# Reading the interface of a minibinder for an OmpA-like domain

The target is a bacterial OmpA-like domain-containing protein, and the binder is a helical minibinder of 91 residues.

Target sequence: MDLASLRIQFAFDDYSLSTKAKENLEKLATWMSKNPNEKIQIEGHTCDIGTSEYNLALGERRANSAKKYLEGLGISPARISTISYGEERPAVPNTDENNRSKNRRDEFVKIK

Starting binder sequence: SEEEEEGLDEEEAKEDLAMRLSLLLYVARKGYKDPDIQKEIKKTFRRAARLMKRLGIDMEDLLEYMEERGLDKDAGFETALKAVKEFIESQ

Predicted starting complex, target first:
């Protein structure tokens, strides 16, 4: 499973899950149920609007929103860690709104 | 969404409001003109207003609190942010 294809996007200043985000998390939960020894880390990311401290907190809320949804689907909390990178790890340069929207995201990474 | 906002307990709602007000303070000082950013700022403002109404927090009281401390202008952002958080906590 390529977890990169399951990344989820967020609206500006938002950590709520869209319908598409929930669909991707359901696919992720299905994969985790079929692979019970796999653990993941959810990386929360933001665009560059806001201070570093603000965006660190927003990224954490985004990662936690996804974690809570997976837990509601039956995935053990022990299999899910979160980290926020805030604005520090953009996928693309924050040059315009099109690119900023691509940075407002969670990424999913397999761990140990 | 409005439904997720209603699911927050009082402490969570205060934290969420403080977060949204801090962003509104930041963008107000930066003076963004891009229509796409303005549209999103309006959404953030509407969410903050709903939370304030739910929590019984008056926007005029917040603005007066900040004005009394010289924070409705170009006072340092960190100082203004701290004052907003303190006001929300006191409510």

The target's site combines loops (Phe12 to Ser16 and Asp48 to Thr51) with helical residues, including Tyr54, Ala57, Leu58, Arg61 and Glu97. All structures and outcomes here come from computation, and real binding may differ. Each variant makes one mutation in the baseline, the best binder so far.

## 1. p.Leu23Trp

This mutation in helix 2 is predicted to destabilize the complex severely. The binder's Leu23 nestles among target Phe12, Asp13, Ile49 and Tyr54. With tryptophan, no reliable pose emerges, perhaps because its rings cannot fit there.

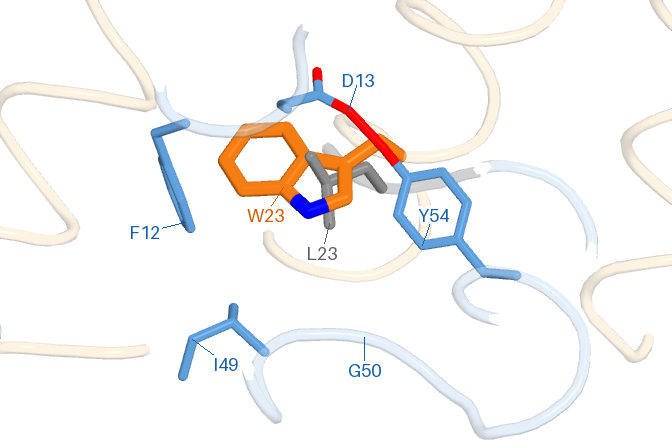
p.Leu23Trp near target Phe12, Asp13, Ile49 and Tyr54, with the old side chain gray, the new one orange and target residues blue. Throughout, dashed lines are the polar contacts of just the one model drawn; the description keeps to bonds found in a majority of the models.

## 2. p.Leu23Lys

Lysine at the same position is expected to reduce affinity sharply. Its placement is also uncertain. Burying a charge among largely nonpolar neighbors is probably costly, even with target Asp13 nearby, so Leu23 stays.

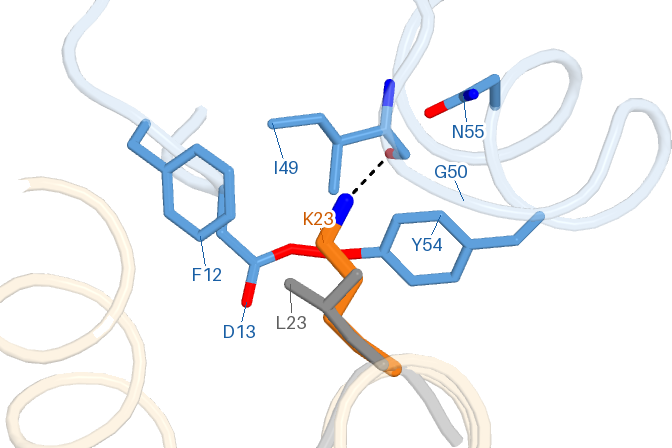
p.Leu23Lys with target Phe12, Asp13, Ile49 and Tyr54.

## 3. p.Met19Ile

Isoleucine here is predicted to be harmful. The binder's Met19, in helix 2, lies against target Tyr54, Leu58 and Arg61, whereas the variant cannot be docked with confidence. A shorter, branched chain may lack methionine's reach.

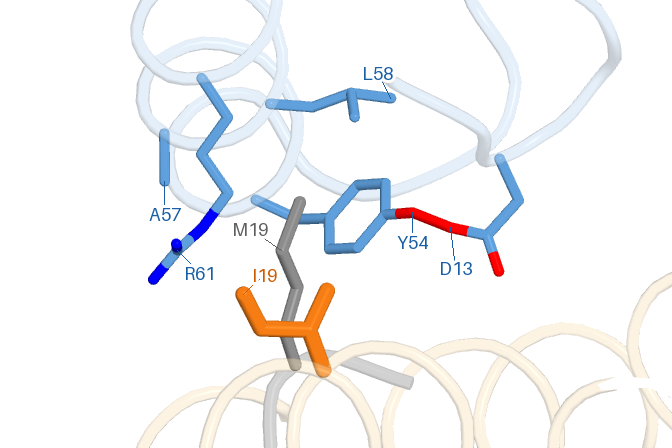
p.Met19Ile beside target Tyr54, Leu58 and Arg61.

## 4. p.Glu40Ser

This helix 3 mutation is predicted to stabilize the complex greatly, and it enters the baseline. Serine touches target Phe12 as glutamate did, but plausibly spares the ring a bulky, charged neighbor. Elsewhere, binder Met19 gains target Ala57, while binder Phe77 trades target Thr51 for packing and a backbone hydrogen bond with Glu53.

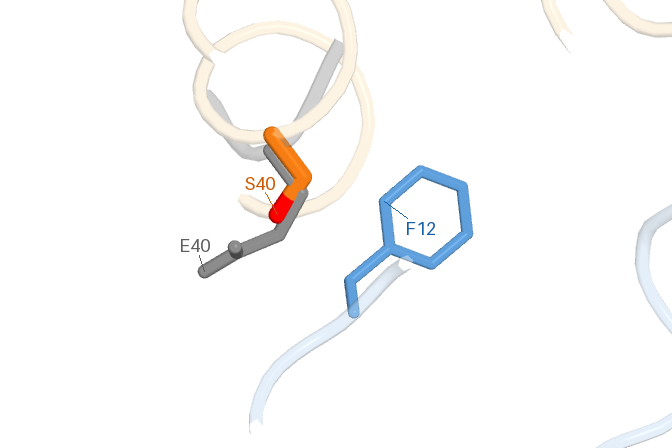
p.Glu40Ser next to target Phe12.

## 5. p.Glu12Gln

Removing this charge from helix 2 is expected to hurt. Binder Glu12 only grazes target Arg61, and glutamine makes no lasting contact. The binder also loses its Glu15 salt bridge to Arg61 and its Asp16 hydrogen bond to Tyr15. Attraction toward the arginine may help orient the helix.

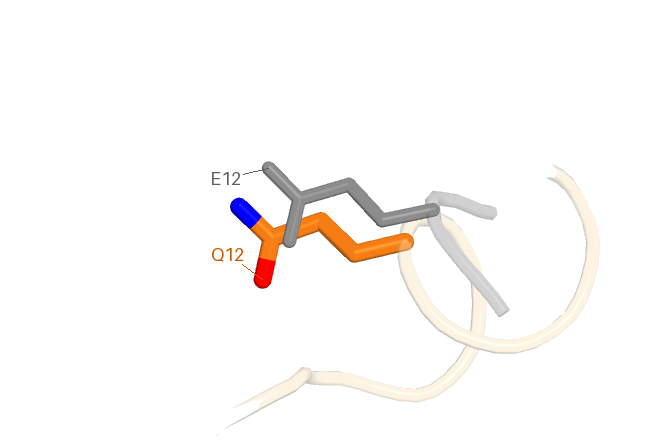
p.Glu12Gln, with the old binder overlaid on the new pose and no target residue near enough to draw.

## 6. p.Glu12Arg

Reversing the charge is predicted to be very harmful. No dependable pose remains. Repulsion from target Arg61 would fit the trend from acidic through neutral to basic, so the baseline keeps Glu12.

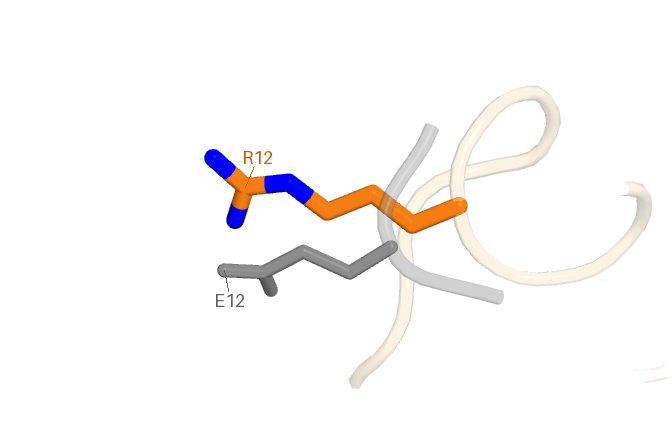
p.Glu12Arg, with no target residue within drawing range.

## 7. p.Glu78His

Histidine in helix 5 is expected to reduce affinity substantially. The backbone hydrogen bond between binder Glu78 and target Glu53 disappears, as do binder Phe77's contacts with that residue. Histidine finds no stable partner, but these losses need not explain so large an effect.

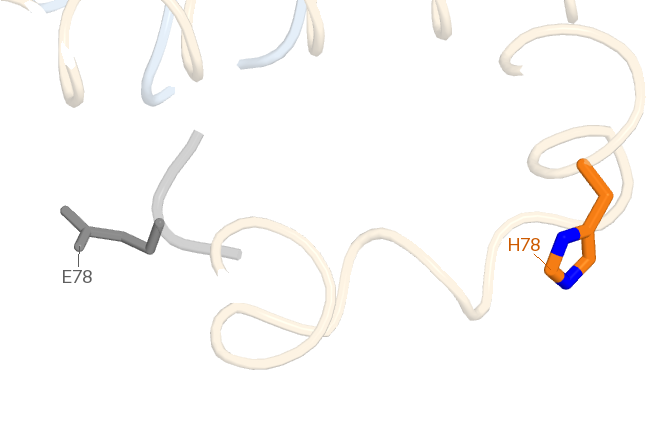
p.Glu78His, with the old binder superposed on the new pose and no target residue close enough to show.

## 8. p.Asp16Val

This helix 2 mutation is expected to enhance affinity and is carried forward. Binder Asp16 packs and hydrogen-bonds with target Tyr15 and forms a salt bridge with Arg61; valine simply rests against Arg61. Exposed salt bridges compete with water, so covering the arginine's nonpolar stem may be worth more. Binder Phe77 and Glu78 also release target Glu53, suggesting those contacts are dispensable.

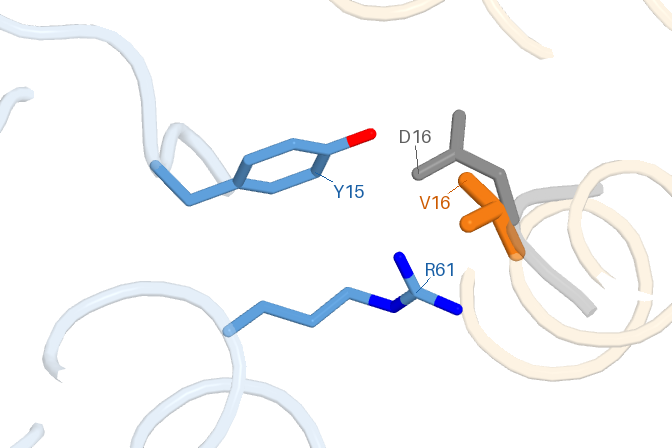
p.Asp16Val with target Tyr15 and Arg61.

## 9. p.Ala48Val

Valine in helix 3 is predicted to be helpful and joins the baseline. Neither side chain contacts the target consistently. However, binder Asp34 gains a salt bridge to target Arg100, binder Ile37 packs against that arginine, and binder Asp36 meets target Glu97. The effect is presumably indirect, perhaps through the binder's own packing.

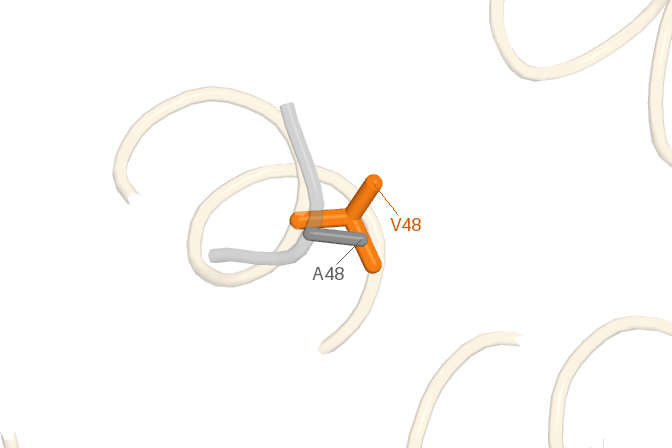
p.Ala48Val, with no target residue close enough to appear.

## 10. p.Met19Phe

The complex is predicted to be strongly destabilized by this mutation. Binder Met19 now spans target Tyr54, Ala57, Leu58 and Arg61, and phenylalanine leaves the pose unresolved. Like a branched chain, a rigid ring may fit poorly where flexible methionine adapts.

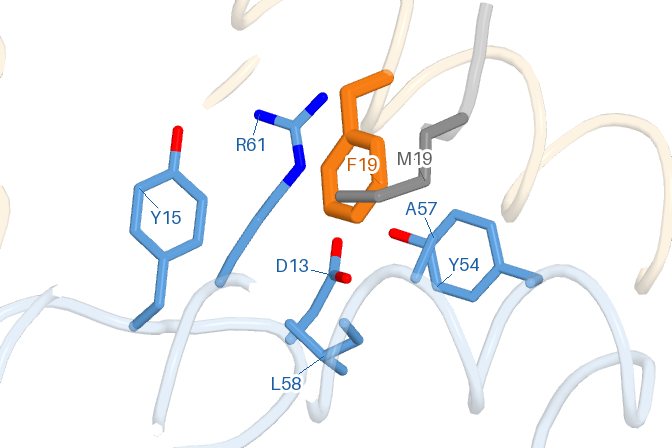
p.Met19Phe among target Tyr54, Ala57, Leu58 and Arg61.

## 11. p.Asp36Ser

Shortening this helix 3 residue is expected to hurt. Binder Asp36 leans on target Glu97, which serine scarcely reaches. Binder Asp34 and Ile37 lose target Arg100, and binder Ile41 loses Phe12. Aspartate may help seat the helix despite facing another acid.

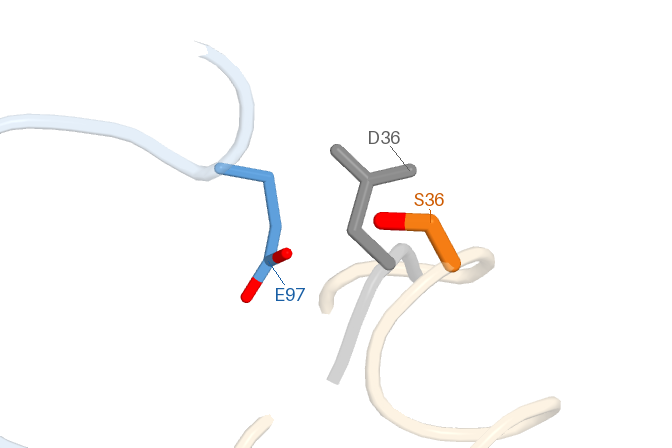
p.Asp36Ser opposite target Glu97.

## 12. p.Tyr26Phe

Dropping this hydroxyl from helix 2 is predicted to be harmless, with no clear gain, so the baseline keeps Tyr26. Both rings cover target Ile49, Gly50 and Thr51, suggesting that the hydroxyl contributes little.

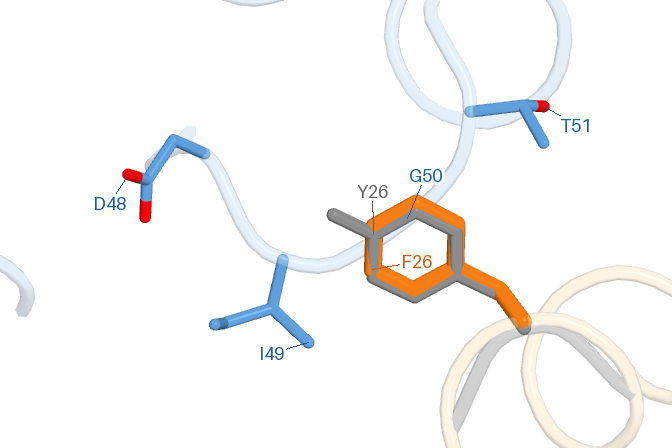
p.Tyr26Phe over target Asp48, Ile49, Gly50 and Thr51.

## 13. p.Tyr26Leu

With leucine, affinity is expected to fall steeply. It retains target Gly50 and Thr51 but misses Ile49, and binder Met19 slips off target Arg61. A broad, flat ring apparently covers this loop better than a smaller aliphatic group.

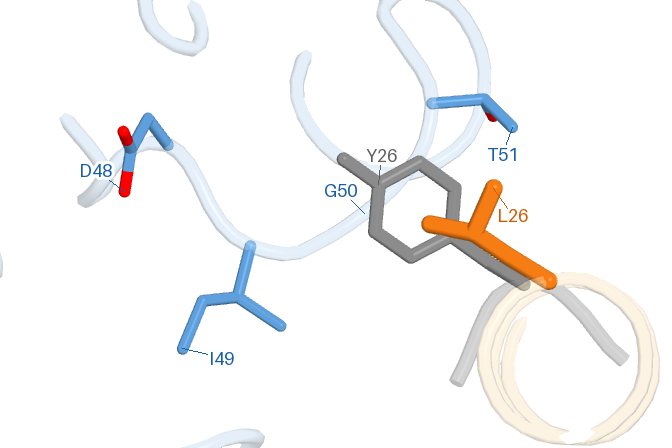
p.Tyr26Leu facing the target loop from Asp48 to Thr51.

## 14. p.Glu2Tyr

This helix 1 mutation is expected to leave affinity about unchanged and is not kept. Binder Glu2 touches target Ser16 but sits near the like-charged Asp14; tyrosine holds neither contact. The lost packing and relieved repulsion may cancel, or both may be minor.

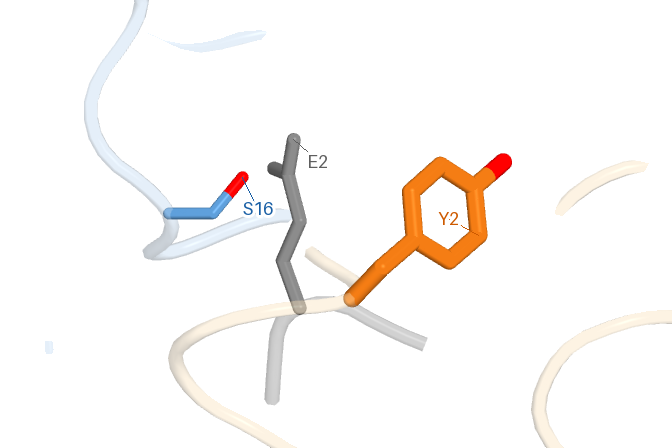
p.Glu2Tyr near target Ser16.

## 15. p.Val16Ala

Trimming valine to alanine is predicted to destabilize the complex. Binder Val16 sits against target Arg61, while alanine only brushes Arg61 and Tyr15, and binder Met19 loses target Ala57. Together with the aspartate comparison, this suggests that nonpolar bulk matters here.

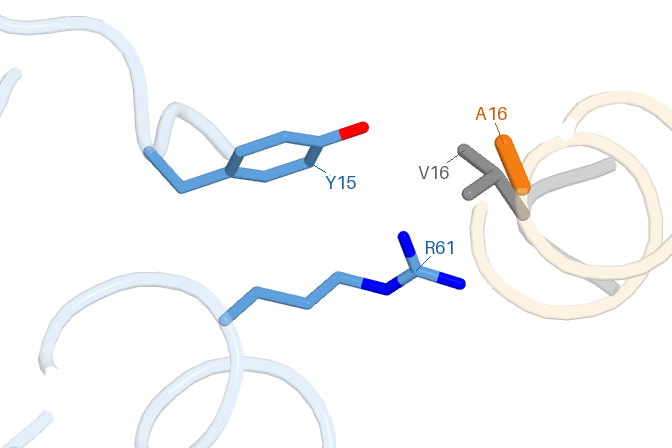
p.Val16Ala alongside target Tyr15 and Arg61.

## 16. p.Thr44Ser

Serine in helix 3 is predicted to be neutral, and the baseline retains Thr44. Both residues pack and hydrogen-bond with target Asp13, so the hydroxyl seems sufficient. Binder Ile37 gains target Glu97, while the Arg100 and Phe12 contacts lost with p.Asp36Ser vanish here too. Those losses alone therefore probably do not explain that earlier result.

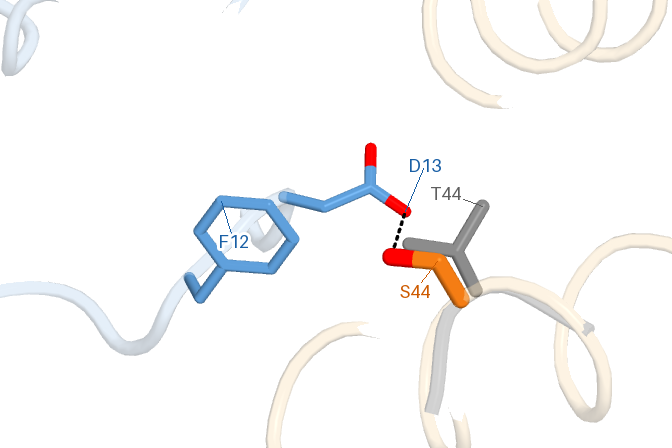
p.Thr44Ser with target Phe12 and Asp13.

## 17. p.Arg47Leu

This helix 3 mutation is expected to hurt badly. Binder Arg47 forms salt bridges with target Asp13 and Asp14 and hydrogen bonds to the backbone of Phe12 and Asp13. Leucine can supply none of these, which likely explains why the variant has no trustworthy pose.

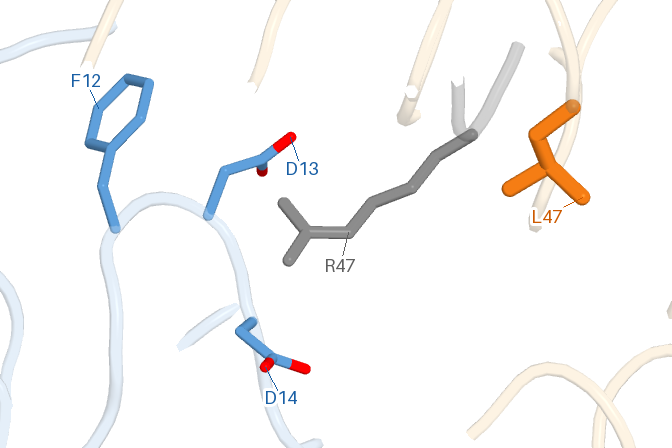
p.Arg47Leu by target Phe12, Asp13 and Asp14.

## 18. p.Met19Ile

On the updated baseline, isoleucine is again predicted to be harmful. This time its contacts can be read: it keeps target Tyr54 and Ala57 but loses Leu58 and Arg61, supporting the idea that methionine's reach matters.

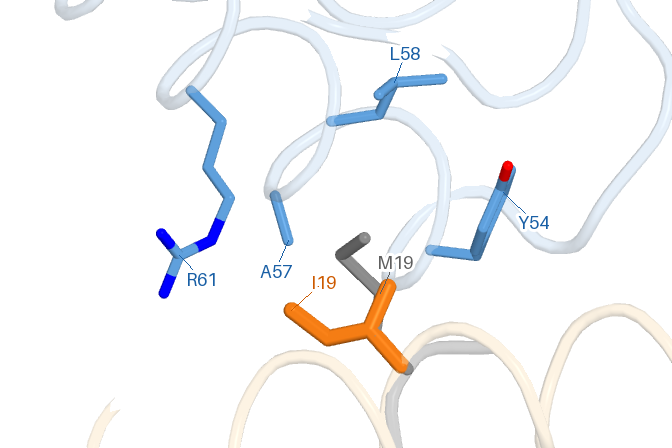
p.Met19Ile with target Tyr54, Ala57, Leu58 and Arg61.

## 19. p.Ser40Thr

Adding a methyl group here is expected to reduce affinity. Threonine still touches target Phe12, and binder Glu4 gains hydrogen bonds to target Ser65 and the Ser16 backbone, so the contacts do not explain the decline. Since serine also outperforms glutamate, space may be tight.

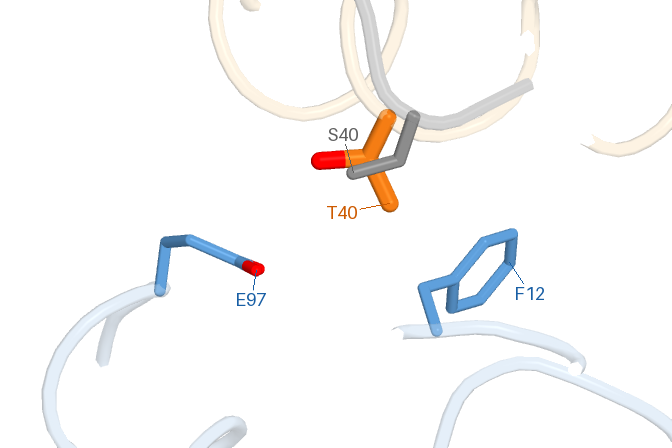
p.Ser40Thr near target Phe12 and Glu97.

## What this target wants from a binder

The best design combines p.Glu40Ser, p.Asp16Val and p.Ala48Val. It is predicted to form a far more stable complex than the starting binder, with a confidently modelled interface.

Final binder sequence: SEEEEEGLDEEEAKEVLAMRLSLLLYVARKGYKDPDIQKSIKKTFRRVARLMKRLGIDMEDLLEYMEERGLDKDAGFETALKAVKEFIESQ

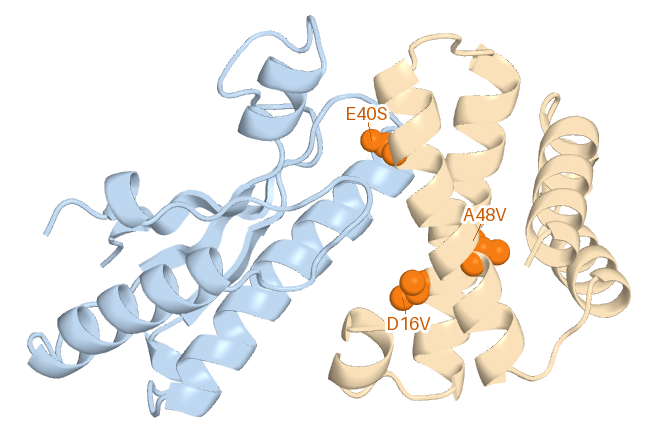
The final complex, with the target pale blue, the binder pale orange and side chains that differ from the start as orange spheres.

On the binder's helix 2, the predictions favor shape-matched nonpolar side chains: valine at 16 against target Arg61, flexible methionine at 19 across Tyr54 to Arg61, leucine at 23 between Phe12, Ile49 and Tyr54, and an aromatic ring at 26 over Ile49 to Thr51.

For the target's acidic loop, they favor binder Arg47 and a hydroxyl at 44; binder Arg20 also pairs with Asp13, though it is never mutated. Small serine suits binder position 40, beside target Phe12. Binder Glu12, Asp36, Val48 and Glu78 are preferred to the alternatives tried, despite limited or no direct contact.

The predictions argue against extra bulk or positive charge at binder position 23, branching or a ring at 19, losing the ring at 26, shrinking 16, enlarging 40, and removing the charge at 12 or 47.